# Designing a nanobody against a bacterial CRM domain

The target is a CRM domain-containing protein from bacteria.

Target sequence: MPLTPKQKQTLKAQAHALHPIVLIGNNGFTDNVKKEIETGLEAHELIKIRMQQTDRESRKETFKMICDTVHAEAIQLVGKVGILYRESARKNKVKK

Starting nanobody, numbered sequentially along the chain: QVQLVESGGGLVQAGGSLRLSCAASGRTFSTYIMAWFRQAPGKEREFVAAVSRRGVAVYADSVKGRFTISRDNAKNTVFLQMNSLKPEDTAVYYCAAVDPDYSFLREERYRYWGQGTQVTVSS

Structure prediction before any mutation:
Amino acid sequence: MPLTPKQKQTLKAQAHALHPIVLIGNNGFTDNVKKEIETGLEAHELIKIRMQQTDRESRKETFKMICDTVHAEAIQLVGKVGILYRESARKNKVKK
Amino acid sequence: QVQLVESGGGLVQAGGSLRLSCAASGRTFSTYIMAWFRQAPGKEREFVAAVSRRGVAVYADSVKGRFTISRDNAKNTVFLQMNSLKPEDTAVYYCAAVDPDYSFLREERYRYWGQGTQVTVSS
């Protein structure tokens, strides 16, 4: 289900203290990076990632495509740090 | 407003290669995420690959390592280089465009579709 604006604000606040758990290096959005992100989302639901790309617009597009690929909500992107959220399969997922 | 025409399909033996092209005409090709989808007889159409406006590429698991999507914004063209082809890759391949504000995986969000090009991989 899509997040309300209020839910996004709460998640932004919660994410402030998080450290990046996935680094996206010079090789970009690889299969291994995808697997790391999936594992992190399943374990923590709210995660922070860091992208090393120097081009700001490429980082925006990379972050968007990551979130789409792993079916996560894009919570925030500031500089090289992206915050994404996905409900875990173990946490009260409701089919519609 | 945007017209997409695929070409480069054909018959090829397993293990071979093909390069598909998708020529775009009309407005603002460079503002869309471009993608390839494919549909085998009797199956639902499925996502193959997408490329962002600035060249960030994503692939379906079934084609990773074998297919490469790219785009040339100056020529309004999208390419799909297909290597190590398998009989399972046999399908009509469609080029499509979607607004970057939507998920590129949401097939119903794609506004512009080509008419398709047939790829047949014989064993």

All structures and outcomes here are a model's predictions, and none has been measured.

## Step 1: Positions 50 and 54

We begin in the binder's CDR2, where A50 grazes the target's M65, and R54 lies against target E57 and E61, with a backbone hydrogen bond to E61. What follows from A to L at position 50 together with R to N at position 54?

The variant underperforms badly in silico, and the model cannot place it reliably. Leucine may crowd the interface, or the acidic surface may miss the arginine; the pair cannot tell us which.

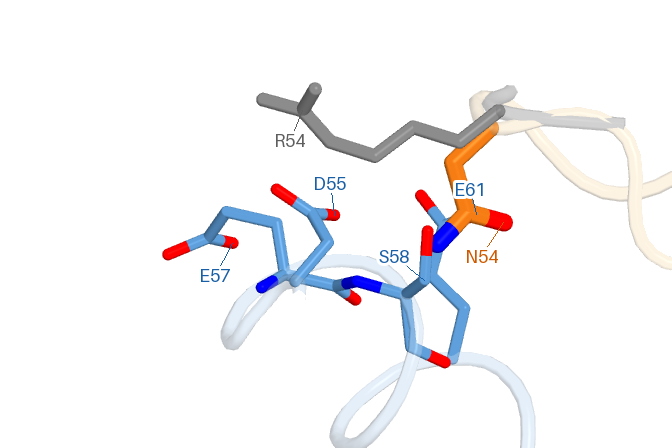
R54N, overlaid on the earlier pose near target D55, E57, S58 and E61, with the old side chain gray, the new one orange and target residues blue. The close-ups each come from a single predicted structure, whose polar contacts are dashed; only those that persist from model to model count as bonds in the text.

## Step 2: Position 58

The binder's V58, in CDR2, rests on target M65. How does V to F at position 58 fare?

It comes out behind in the prediction, with an uncertain pose. A rigid aromatic ring is perhaps too bulky here.

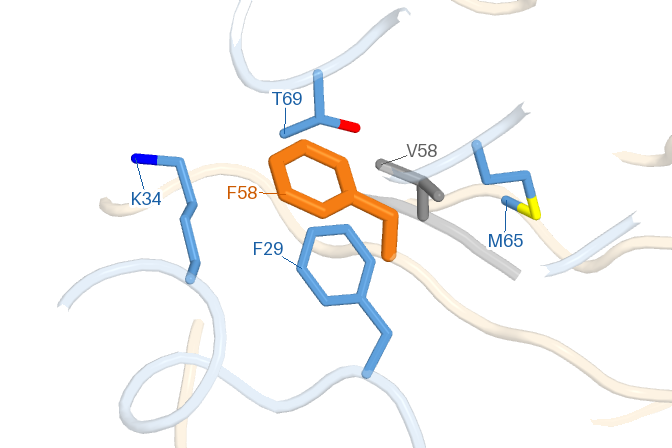
V58F with target F29, K34, M65 and T69.

## Step 3: Position 54

Binder R54 lies along target E57 and E61. What does R to E at position 54 do?

Predicted affinity is far lower, and no dependable pose emerges. The likely cause is repulsion, since a negative charge replaces a positive one beside the target's glutamates.

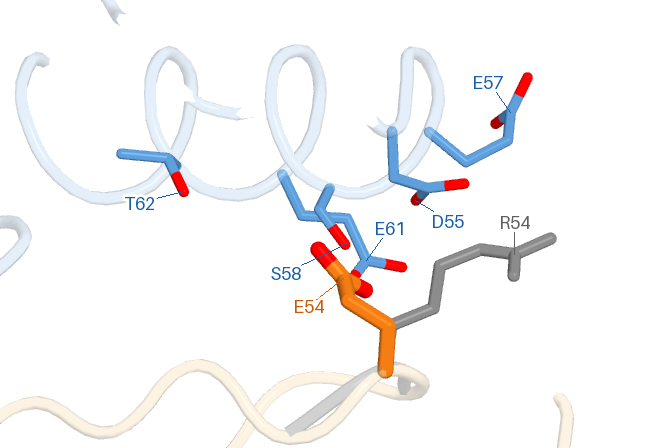
R54E, overlaid on the earlier pose near target D55, E57, S58, E61 and T62.

## Step 4: Position 104

In the binder's CDR3, F104 sits against target M65 and D68. What about F to L at position 104?

This mutation is expected to hurt, and it leaves the docking in doubt. Leucine is still hydrophobic, but probably covers this stretch of helix less well than a flat ring does.

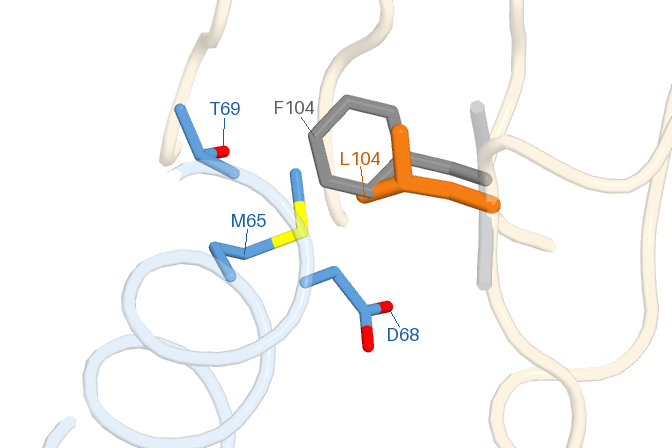
F104L with target M65, D68 and T69.

## Step 5: Position 55

The binder's G55, in CDR2, only brushes target E61. Does G to S at position 55 matter?

The prediction is about level. Serine makes no lasting contact with the target, which suggests it has little to add. The starting design remains the running best.

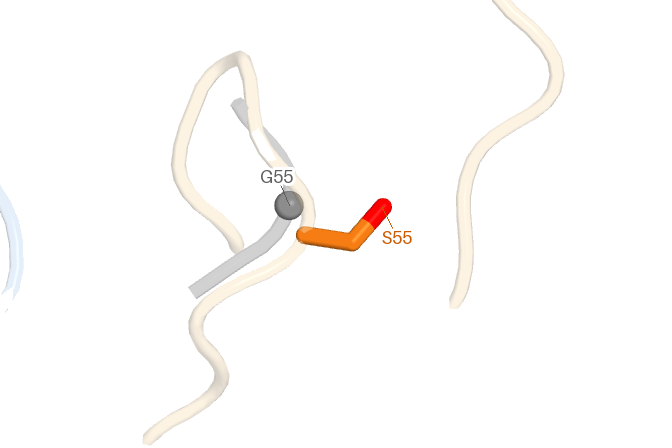
G55S, with no target residue close enough to draw.

## Step 6: Positions 56 and 103

Binder V56, in CDR2, touches target T62 and M65, while binder S103, in CDR3, touches target D68. What happens with V to M at position 56 and S to N at position 103?

The pair outperforms the start in silico and becomes the running best. M56 keeps valine's partners and also reaches target F29, while N103 stays on D68. Binder S52 now meets target M65, and binder R54 meets target S58. A long, flexible methionine plausibly fills the hydrophobic patch better, but neither mutation is tested alone, so neither can claim the gain.

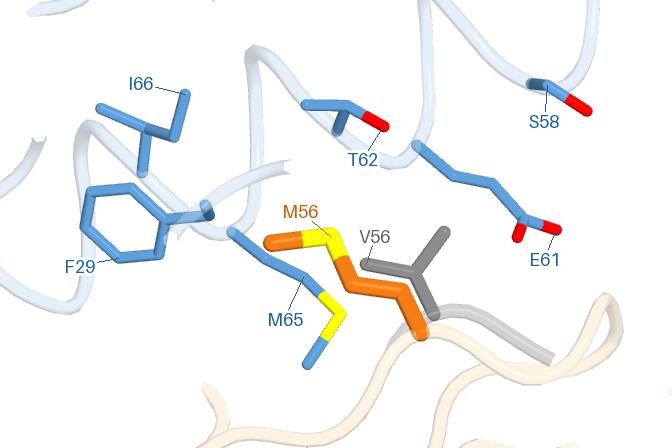
V56M with target F29, S58, E61, T62, M65 and I66.

## Step 7: Positions 52 and 101

Binder S52, in CDR2, hydrogen-bonds to target E61 and nestles against E61 and M65. Binder D101, in CDR3, skims target K64. Where do S to P at position 52 and D to E at position 101 take us?

The variant comes out far behind in the prediction and finds no settled position. Proline has no hydroxyl to offer E61 and could distort the loop, though this step alone cannot assign blame.

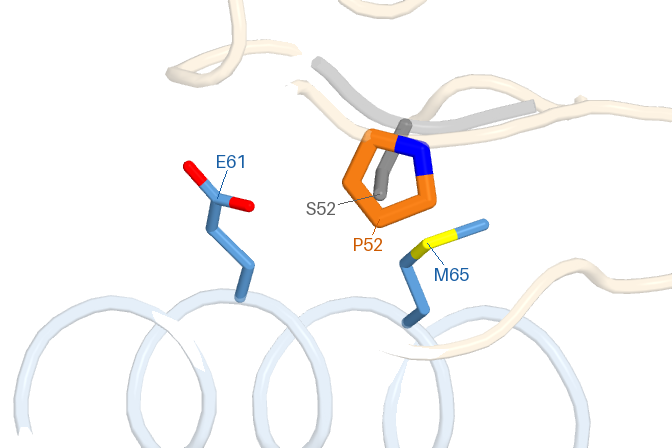
S52P with target E61 and M65.

## Step 8: Position 101

Binder D101 has only that faint contact with target K64. What does D to E at position 101 do by itself?

Predicted affinity is essentially unchanged, so aspartate stays. Glutamate keeps the charge and the same marginal contact. That points to proline as the main trouble in step 7.

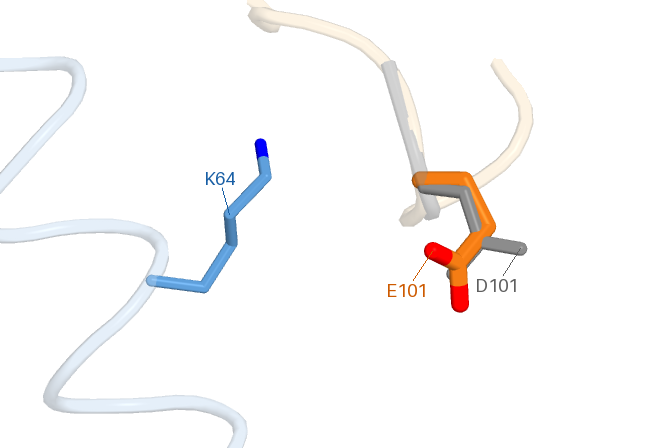
D101E with target K64.

## Step 9: Position 102

The binder's Y102, in CDR3, makes a backbone hydrogen bond to target K64. How does Y to S at position 102 compare?

The two perform alike in silico, and tyrosine is retained. Serine makes the same bond, so the contact apparently does not need the ring.

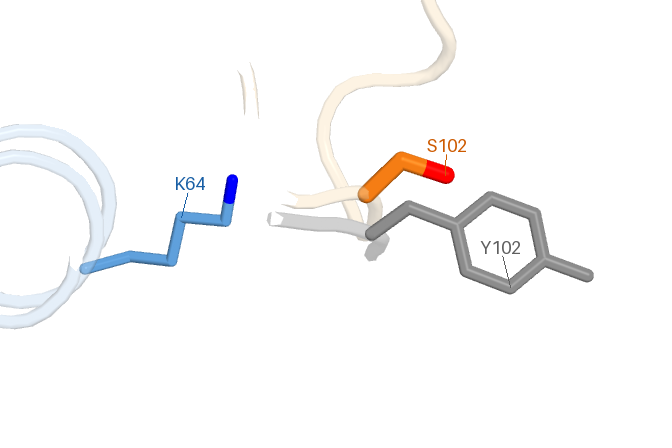
Y102S with target K64.

## Step 10: Positions 53 and 104

Binder R53, in CDR2, forms a salt bridge with target E61, and binder F104 covers target M65 and D68. What comes of R to I at position 53 with F to W at position 104?

Together they are expected to hurt greatly, and the model loses confidence in the pose. Isoleucine cannot pair with a carboxylate, and tryptophan may be too large for its site. Either or both could be responsible.

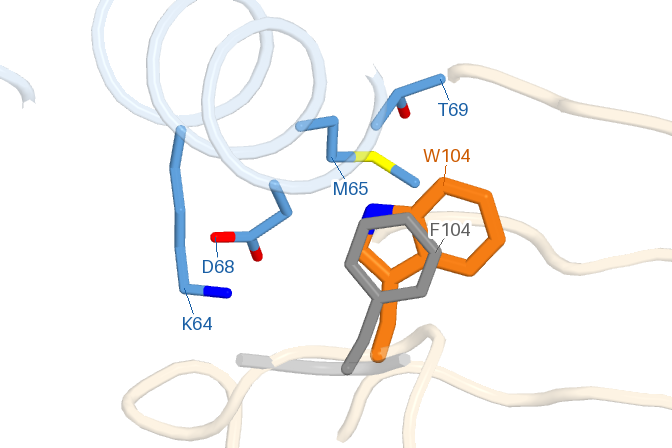
F104W with target K64, M65, D68 and T69.

## Step 11: Position 54

In the running best, binder R54 forms a salt bridge with target D55, lies along E57, S58 and E61, and has its backbone bond to E61. How about R to K at position 54?

The prediction hardly moves, and arginine stays. Lysine holds only the packing and backbone bond with E61. Elsewhere, binder P100 loses its backbone bond to target K64, while the binder's own K64, in the framework, settles against target D31. Set beside step 3, this suggests that charge matters more than arginine's particular contacts.

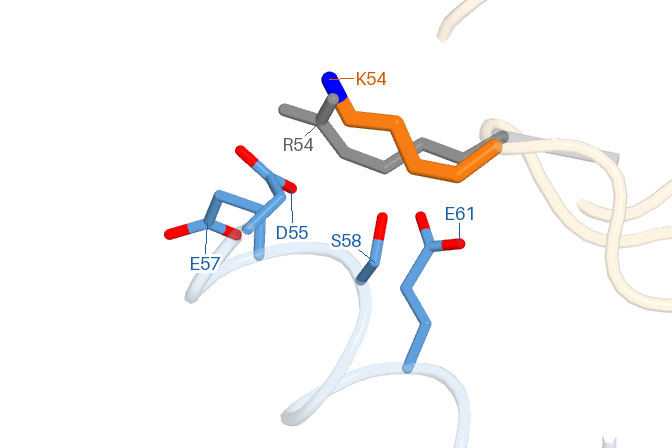
R54K with target D55, E57, S58 and E61.

## Step 12: Position 53

Binder R53 has its salt bridge to target E61. What is the effect of R to K at position 53?

Predicted affinity is about the same, and the mutation is not carried forward. Lysine leans on E61 without the salt bridge, so a nearby positive charge may be enough.

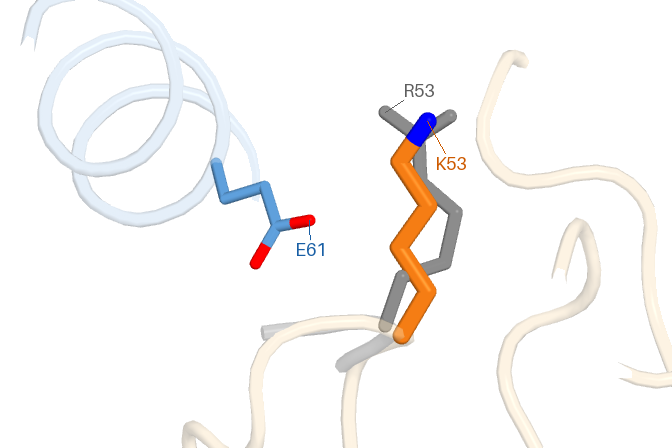
R53K with target E61.

## Step 13: Positions 33 and 105

Binder I33, in CDR1, has no consistent target contact, and binder L105, in CDR3, just grazes target D68, T69 and H71. What should we expect from I to V at position 33 with L to A at position 105?

The variant underperforms in silico. Neither new residue holds on to the target, although binder K64 gains packing on target D31. The contacts explain little here; trimming these side chains might weaken support for the binder's loops.

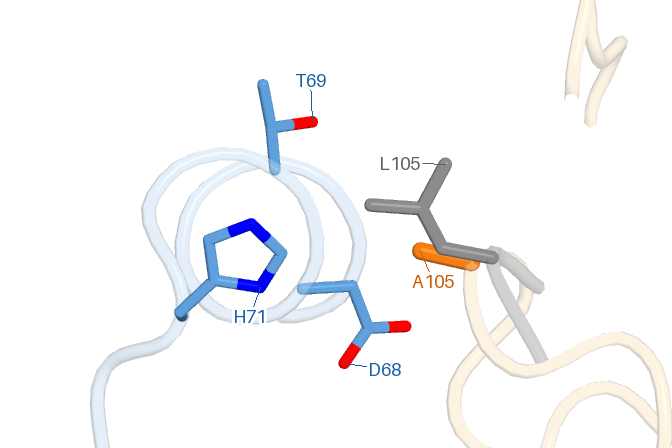
L105A with target D68, T69 and H71.

## Step 14: Position 58

Binder V58 now sits only loosely beside target M65 and T69. What does V to I at position 58 bring?

It comes out ahead in the prediction and becomes the running best. Isoleucine reaches target F29, which binder M56 also touches. One added carbon seems to extend the hydrophobic contact without the bulk of the phenylalanine tried on the starting design.

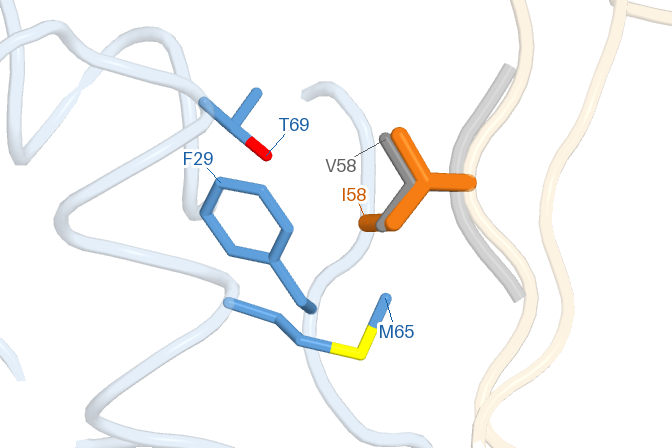
V58I with target F29, M65 and T69.

## Step 15: Position 101

Binder D101 still skims target K64. With I58 in place, how does D to E at position 101 fare?

It is expected to make no real difference, and is set aside. Glutamate remains at the fringe of K64, presumably adding little. Binder S52 gains packing on target E61, and binder R53 a backbone bond to it, without a clear benefit.

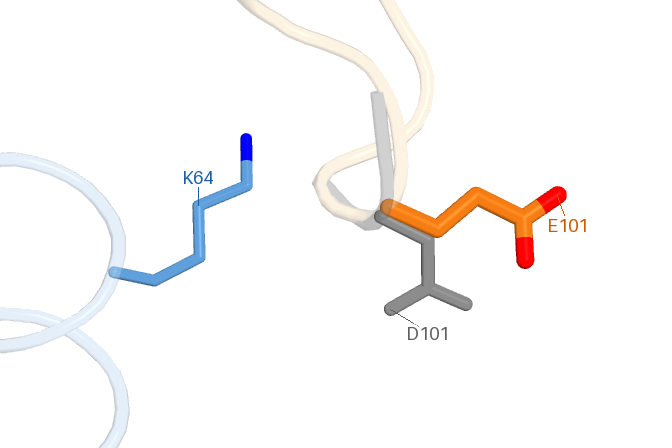
D101E with target K64.

## Step 16: Position 100

The binder's P100, in CDR3, meets target K64 through a backbone hydrogen bond. What happens with P to F at position 100?

Predicted affinity is higher, making this the running best. Phenylalanine keeps the bond and also lies against target E61 and K64, while binder R54 trades packing on target S58 for a hydrogen bond to it. Charged side chains have hydrocarbon stems, and covering those with a ring may explain the gain.

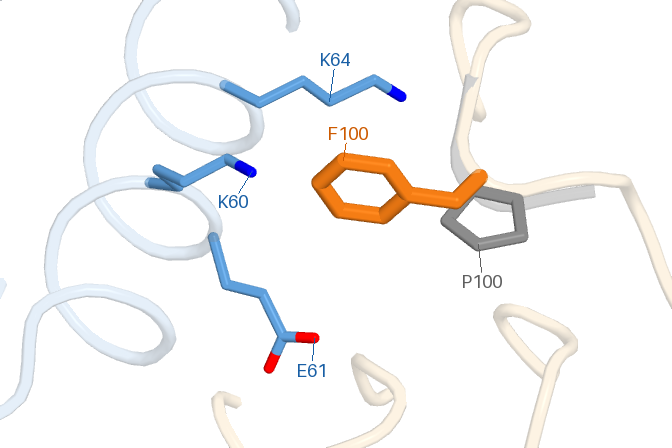
P100F with target K60, E61 and K64.

## Step 17: Positions 101 and 102

Next to F100, binder D101 brushes target K64 and binder Y102 bonds to it through the backbone. What about D to E at position 101 with Y to F at position 102?

The pair underperforms heavily in silico, with no trustworthy pose. Both mutations are conservative, and the earlier contacts offer no explanation.

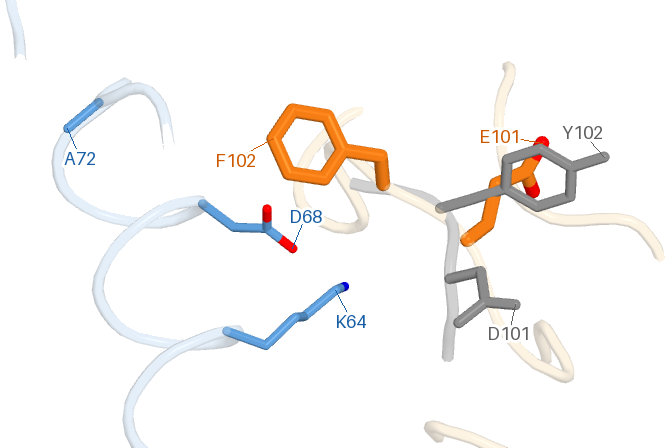
Y102F and D101E, overlaid on the earlier pose near target K64, D68 and A72.

## Step 18: Position 101

Binder D101 makes the same light contact with target K64. What does D to E at position 101 do alone, with F100 as its neighbor?

It comes out far behind in the prediction. Glutamate still just reaches K64, while binder I33 loses a contact with target M65 that the running best has. The contacts hardly explain so large a drop. Since this mutation was neutral beside proline, F100 may leave the loop less able to accommodate it. It could also account for step 17 without any harm from Y102F.

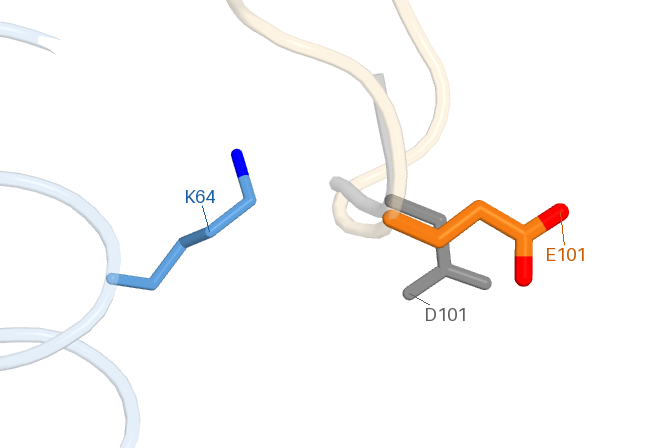
D101E with target K64.

## What this target wants

The best design overall is that of step 16, carrying V56M, V58I, P100F and S103N. It far outperforms the start in silico, though its predicted interface is only moderately confident.

Final sequence: QVQLVESGGGLVQAGGSLRLSCAASGRTFSTYIMAWFRQAPGKEREFVAAVSRRGMAIYADSVKGRFTISRDNAKNTVFLQMNSLKPEDTAVYYCAAVDFDYNFLREERYRYWGQGTQVTVSS

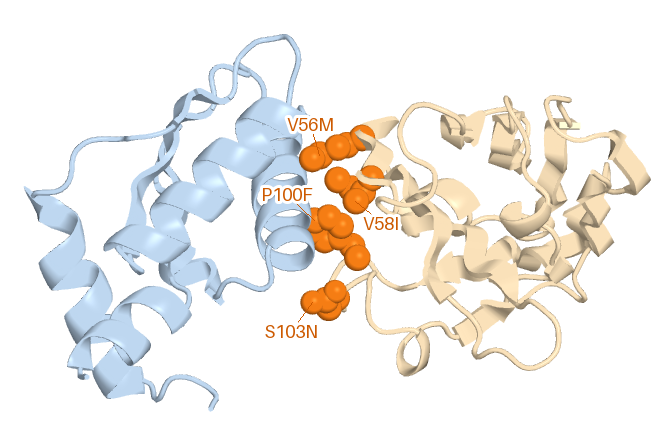
The final complex, with the target pale blue, the binder pale orange and side chains that differ from the start as orange spheres.

The predictions favor a binder that grips the target helix running from E57 to T69. Against target D55, E57 and E61, they favor positive residues at binder positions 53 and 54, either of which tolerates lysine, and serine at 52 to bond with E61. Over the hydrophobic patch around target F29 and M65, they favor nonpolar side chains: methionine at 56, introduced with asparagine at 103, and isoleucine at 58.

In CDR3, the model prefers phenylalanine at 100, against target E61 and K64, and at 104, against M65 and D68. Position 102 contacts the target through its backbone and tolerated serine when tried.

The predictions argue against an acid at 54, phenylalanine at 58, leucine at 104, probably proline at 52, and shortening 33 and 105 together. They also disfavor glutamate at 101 once F100 is present, so a mutation that looks harmless deserves another test when its neighbor changes.